Reading a minibinder interface through its mutations

The target is a bacterial adhesin with this sequence: MKKHLTGMIVTGLLSAPALAQEFTCQLENNKYVSVVVEKGKTPAYRYGTLAKPEITLPVKGNAKNGVYVGQTMFSGGGSAYIRFENGPFNYVVYSGMGRGWEFTGLAVYKGDKVINKKVCKTDLGIYDVLNYGLPEDESGEIYAMDPNSQ

The starting minibinder has this sequence: GAAELERQIEGVLAQLSPKSRAQFQRFFDNVQEDYVAAKAAVAQASGEAQREVERTYERHLRVVLIYAEYQLRKEQ

Folding the sequences together gives this model.
């Protein structure tokens, strides 16, 4: 009964993402985190002051330096993230929202354990990272933070 | 604006599997319910507070659309 609707093209529903996008936020410790995504290129992560990055990812030559995205649905909301792997550490820039809450920030993991978490002073989201054809994370539930439950 | 984003969301949800559609409908409903509550909360506030509620709603609708489109691509 409903199959004939599956083939309908509604051209106005899909917006093409920008060729490249930069997300930058000032964290609550006054440092900045930025992520640059561009179709066909490895994303870039920087953390530090505006003048000088202290951490730049991915690190060339590291055995574990992948970049992945993920999306997780919560009851009545969800989160999206981009994860930069650096050996046993994972630098996860994420945005999420639910009933009465919205959060963007940086979470650093060692293995499966959060060891550092910082909130952005702005509420601009990074949800667009899902539009750049990046590999989807098979272990995304680990990084699906609800900042209000932690 | 918001009306166009709402129509776009409805179109994407109609294409999702039944399970995904239910999840995203709940997300969409919650965004709309939070907007109704926020709009009521600023009904007697400044014009800037009212405009901020509208901007937030549009941003939240774009999030729903982005998530739903991503899910649809995975199902295809």
């Amino acid at each position: 009964m409903k199959k004939h609707l599956t083939g309908m093209i509604v051209t106005g529903l899909l917006s093409a993402p920008a060729l490249a996008q930069e997300f930058t936020c000032q964290l609550e410790n006054n440092k900045y985190v930025s992520v640059v995504v561009e179709k066909g290129k490895t994303p870039a992560y920087r953390y530090g002051t505006l003048a000088k990055p202290e951490i730049t990812l991915p690190v060339k030559g590291n055995a574990k330096n992948g970049v992945y995205v993920g999306q997780t649905m919560f009851s009545g909301g969800g989160s999206a993230y981009i994860r930069f792997e650096n050996g046993p550490f994972n630098y996860v820039v994420y945005s999420g929202m639910g009933r009465g809450w919205e959060f963007t920030g940086l979470a650093v993991y060692k293995g499966d354990k959060v060891i550092n978490k910082k909130v952005c002073k702005t509420d601009l989201g990074i949800y667009d990272v899902l539009n750049y054809g990046l590999p989807e994370d098979e272990s995304g539930e680990i990084y699906a933070m609800d900042p209000n439950s932690q | 604006g918001a009306a166009e984003l709402e129509r776009q969301i409805e179109g994407v949800l109609a294409q999702l599997s039944p399970k995904s559609r239910a999840q995203f409908q709940r997300f969409f409903d919650n965004v709309q319910e939070d907007y109704v509550a926020a709009k009521a909360a600023v009904a007697q506030a400044s014009g800037e507070a009212q405009r901020e509620v509208e901007r937030t709603y549009e941003r939240h609708l774009r999030v729903v659309l982005i998530y739903a489109e991503y899910q649809l691509r995975k199902e295809q």

All structures and binding outcomes here are computational predictions, not measurements.

Q: Is the binder mutation Phe27→His predicted to gain affinity over the starting design, which is the current lead?

A: No, predicted affinity is about the same, so the lead stays. In the binder's second helix, Phe27 rests against target Met73, Gly76, Gly77 and Met97. Histidine keeps only Met73 and Gly77, which suggests that a smaller ring can cover enough of this patch.

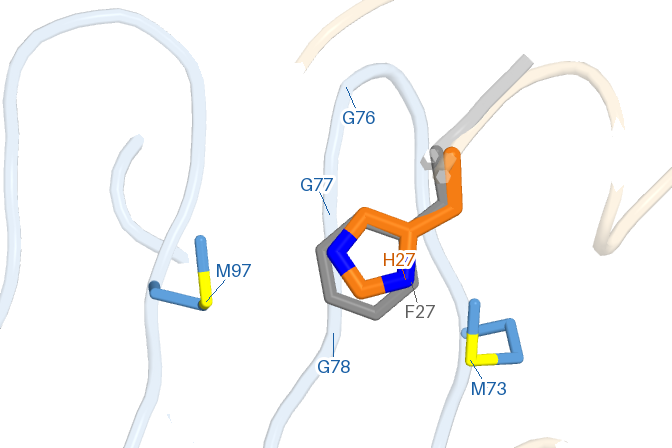
Phe27→His, with the old side chain gray, the new one orange, and target residues including Met73, Gly77 and Met97 blue. These views use one predicted model apiece and draw its polar contacts as dashes; some don't hold up in repeat predictions, and the text doesn't count them.

Q: Would Arg26→His + Arg73→Ala be expected to engage the target better than the current lead?

A: No, neither design has a predicted advantage. In helix 2, His26 settles against target Ser75 and Gly76, where arginine only grazes Gly76. In helix 3, Ala73 gives up hydrogen bonds to target Asn131 and the Leu130 backbone. Neither mutation is kept.

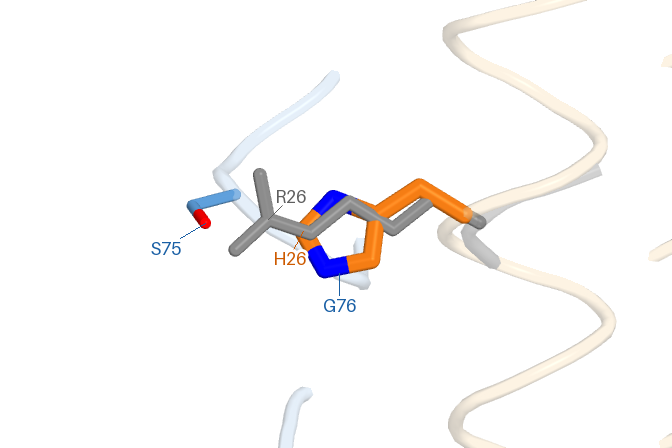
Arg26→His beside target Ser75 and Gly76.

Q: Is the Asp34→Glu variant predicted to bind more tightly than the current lead?

A: No, about as tightly in the model. The longer helix 2 side chain keeps a hydrogen bond to the target's Gly100 backbone but loses the salt bridge to its Arg99, so that bridge appears dispensable.

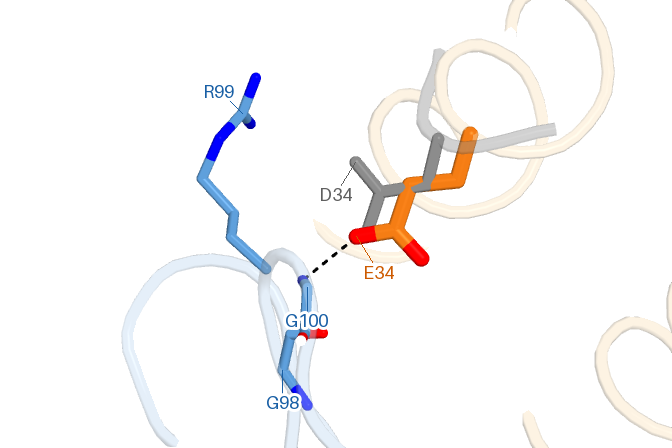
Asp34→Glu near target Gly98, Arg99 and Gly100.

Q: What does Gln15→Leu do to predicted binding?

A: Modelled binding is essentially unchanged. Gln15, in helix 1, has no consistent contact with the target, and leucine merely brushes target Leu13, probably burying too little surface to matter.

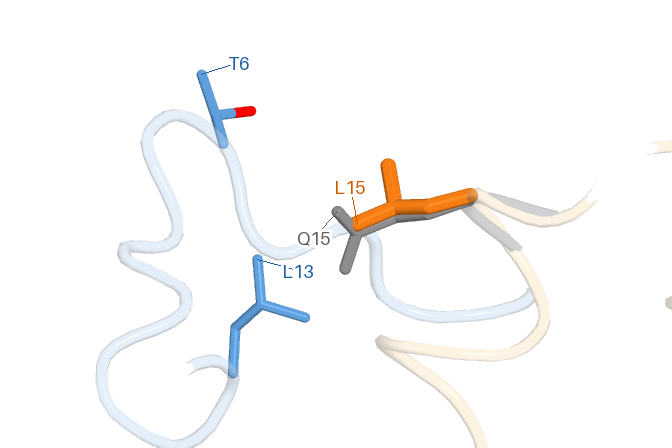
Gln15→Leu with target Thr6 and Leu13.

Q: Does Phe27→Ser raise computed affinity?

A: No, computed affinity falls sharply. The variant cannot be placed on the target with confidence, so its contacts are unknown. A small polar side chain presumably cannot replace a ring lying across the target's methionines and glycines, as histidine partly does.

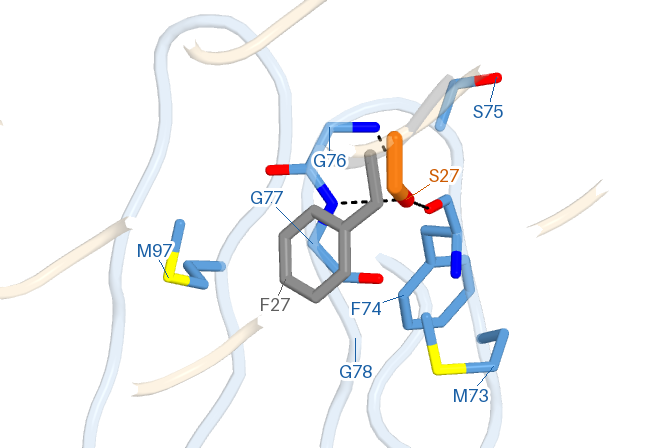
Phe27→Ser with the target's Met73 to Gly78 stretch and Met97.

Q: Would the predictions prefer Arg73→Ala alone over the current lead?

A: No, the two are predicted to bind about equally. The hydrogen bonds to target Leu130 and Asn131 again disappear. They may add little because water can satisfy the same polar groups.

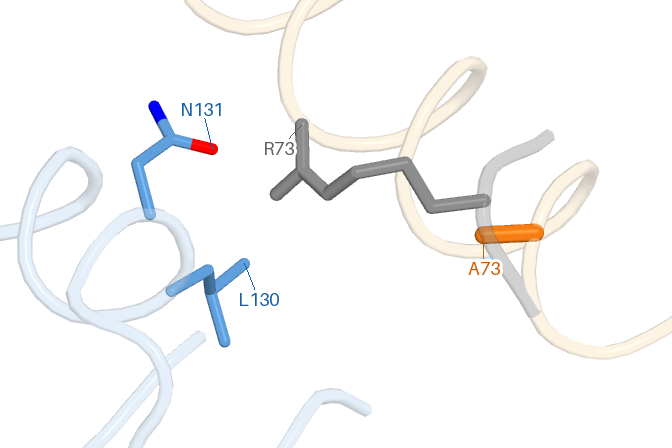
Arg73→Ala beside target Leu130 and Asn131.

Q: Does the Val31→Ile variant hold the target more tightly in the model?

A: No, its predicted hold is much the same. Either side chain at this helix 2 position only skims target Met97, so the extra carbon seems to find nothing to fill.

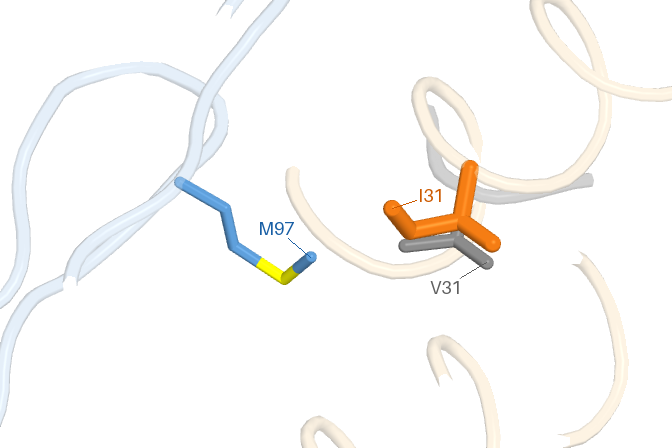
Val31→Ile near target Met97.

Q: What consequence does Phe27→Gly + Asn30→His have for modelled binding?

A: Predicted binding becomes weaker. Gly27 loses all the ring's packing. His30, a turn along helix 2, lies against target Gly76 and Arg99 without asparagine's hydrogen bonds to them. Losing the ring fits the serine result, but this trial cannot divide the cost between the mutations.

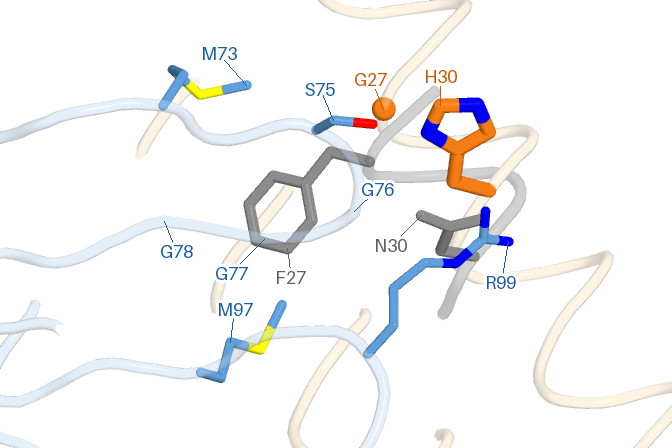
Phe27→Gly + Asn30→His with target Met73, Gly76, Met97 and Arg99.

Q: Is His60→Val a gain in predicted affinity?

A: No, it reduces predicted affinity. His60, in helix 3, touches target Met97 and hydrogen-bonds to target Glu102. Valine preserves the Met97 contact but has no polar group for the glutamate, a likely reason for the loss.

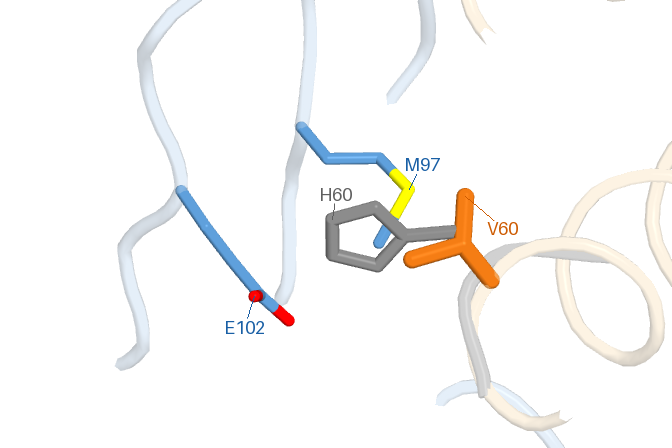
His60→Val beside target Met97 and Glu102.

Q: Would Gln23→Trp + Gln71→Ser be favored over the current lead for modelled binding?

A: No, the lead is predicted to bind better. Trp23 in helix 2 presses on target Met73, and binder Ser71 in helix 3 hydrogen-bonds to the target's Gln71, both replacing marginal contacts. However, binder Phe27 loses its contact with Met73. Tryptophan may compete for that methionine, though neither mutation is tested alone.

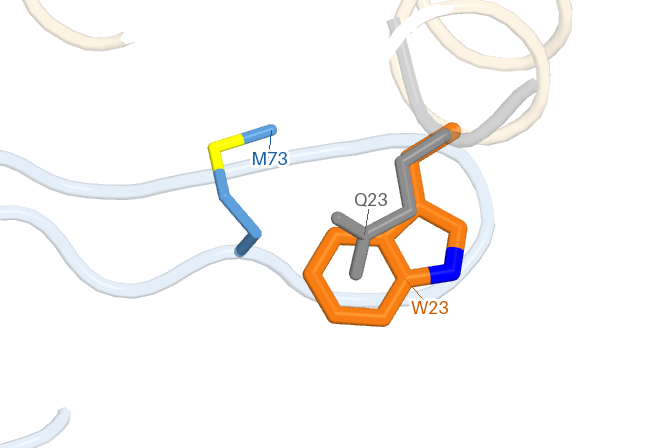
Gln23→Trp next to target Met73.

Q: Is the Glu69→Leu variant expected to bind more tightly than the current lead?

A: No, expected binding stays about level. Neither residue at this helix 3 position makes a lasting contact with the target, so the added hydrophobic surface apparently has no partner. The starting design remains the lead.

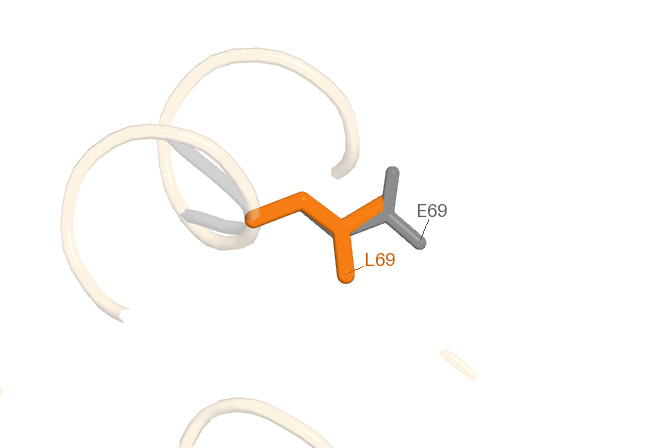
Glu69→Leu, with the old binder laid onto the new pose and no target residue near enough to draw.

Q: How does Arg26→Asp affect predicted binding?

A: Predicted binding becomes stronger, and this variant becomes the current lead. Where arginine hardly reaches target Gly76, aspartate hydrogen-bonds to its backbone and forms a salt bridge with target Arg99. Replacing a positive charge with a negative one plausibly suits this arginine-bearing loop. The binder also shifts: its Asn30 gains packing against Gly76, while its Asp34 loses the Arg99 bridge and its Ile66 leaves target Leu130.

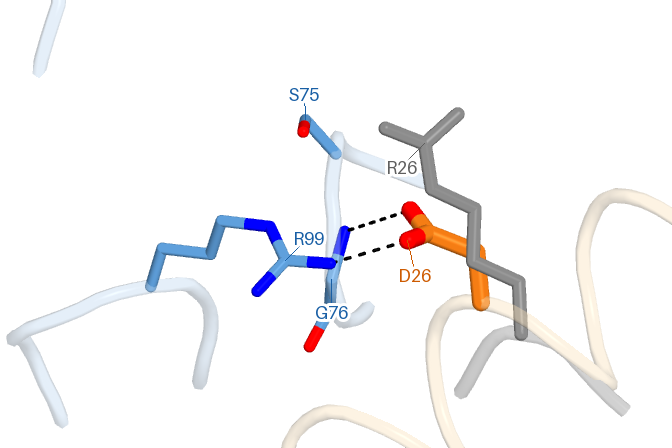
Arg26→Asp with target Ser75, Gly76 and Arg99.

Q: Does adding Asn30→Asp to this lead improve computed affinity?

A: No, computed affinity drops. Asp30 forms a salt bridge with target Arg99, but asparagine's hydrogen bonds to that residue and the target's Gly76 backbone are gone. An amide can donate a hydrogen bond where a carboxylate cannot, and with binder Asp26 and Glu33 already pairing with Arg99, another acid may be surplus.

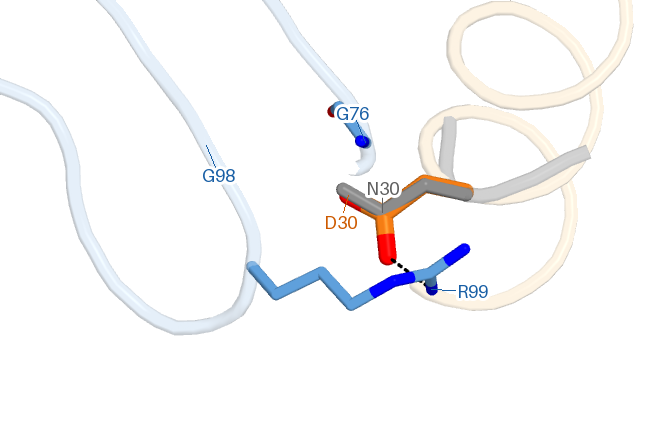
Asn30→Asp near target Gly76, Gly98 and Arg99.

Q: Would His60→Ile be predicted to engage the target better than the current lead?

A: No, the lead has the stronger predicted binding. Like valine, isoleucine keeps contact with target Met97 and forfeits the hydrogen bond to target Glu102. Both results suggest that hydrophobic packing alone is not enough here.

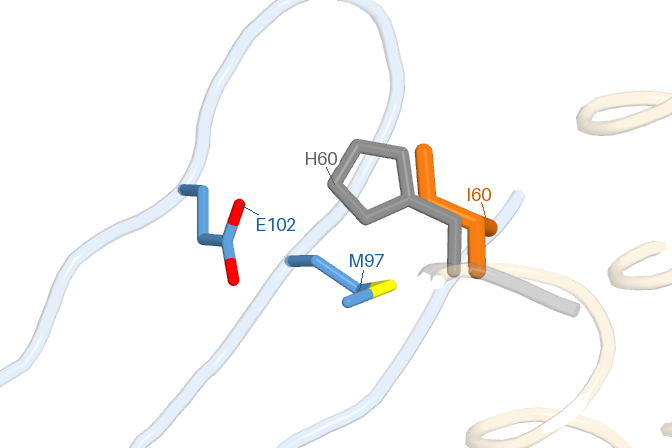
His60→Ile beside target Met97 and Glu102.

Q: Does Phe27→Trp + Tyr70→Arg give tighter modelled binding than the current lead?

A: No, modelled binding is looser, and the lead stays. Trp27 keeps phenylalanine's contacts and adds target Gly78. In helix 3, Arg70 forms a salt bridge with target Glu136 and a hydrogen bond to the target's Leu130 backbone, but loses tyrosine's packing against target Gln71 and Glu136. The binder shifts, costing its Asp26 the links to target Gly76 and Arg99, and its Asn30 the bond to Gly76. These losses may outweigh the gains, and either mutation could be responsible.

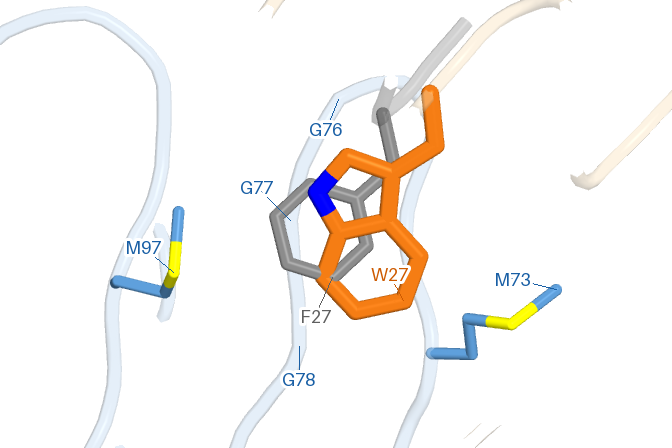
Phe27→Trp with target Met73, Gly76, Gly77, Gly78 and Met97.

Q: What happens to predicted binding with Tyr67→Met + Arg73→Asn?

A: Predicted binding becomes far stronger, and both mutations join the current lead. In helix 3, Met67 retains tyrosine's packing against target Gln71, Gly78, Ser79 and Tyr127, gives up target Ala80 and Leu130, and makes a backbone hydrogen bond to target Gln71. Asn73 has no steady partner, where arginine by now only grazes the target. Binder Arg59 also gains a hydrogen bond to the target's Asp123 backbone. A flexible methionine may fit these strands more comfortably, and removing Arg73 is neutral in the starting design. Still, neither mutation is isolated, and the contacts do not explain the size of the gain.

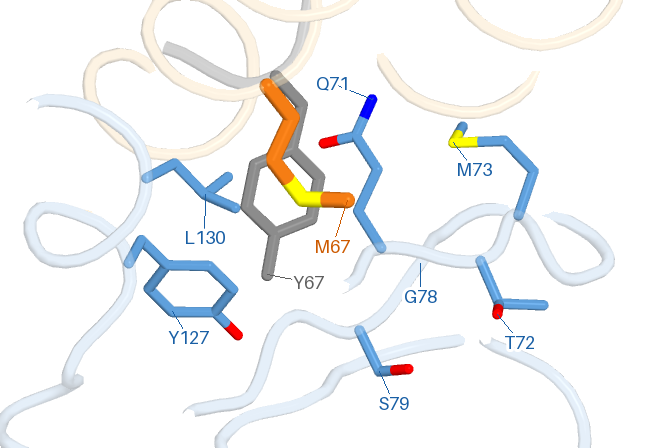
Tyr67→Met among target Gln71, Gly78, Ser79, Tyr127 and Leu130.

The best design overall carries Arg26→Asp + Tyr67→Met + Arg73→Asn and is predicted to bind far better than the start, with a confidently modelled interface. Its sequence is: GAAELERQIEGVLAQLSPKSRAQFQDFFDNVQEDYVAAKAAVAQASGEAQREVERTYERHLRVVLIMAEYQLNKEQ

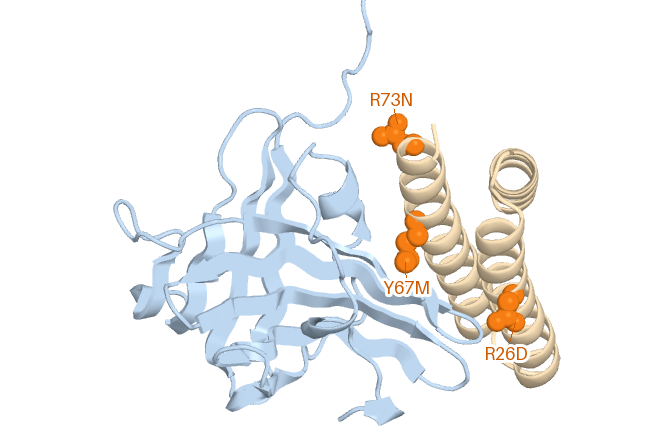
The final complex, with the target pale blue, the binder pale orange, and side chains that differ from the start as orange spheres.

The predictions favor an interface carried by the binder's second and third helices. On helix 2, they favor a ring at position 27, phenylalanine or histidine, over target Met73 and the nearby glycines, with binder Phe24 also against Met73. Around target Gly76 and Arg99, they favor an acid at binder position 26 and a neutral amide at 30, with binder Glu33 supplying another salt bridge.

On helix 3, they favor histidine at 60, which both packs against target Met97 and hydrogen-bonds to target Glu102, and methionine at 67, tested only together with asparagine at 73. Binder Val63 and Ile66 cover target Tyr127, binder Arg59 pairs with target Glu102, and binder Tyr70 and Lys74 meet target Glu136, although none of these is varied alone.

The predictions argue against a tiny side chain at binder position 27, a branched hydrophobic one at 60 and an acid at 30, and both pairs that introduce tryptophan also fare worse. Single mutations at positions 15, 31, 34, 69 and 73 leave predicted binding about where it is.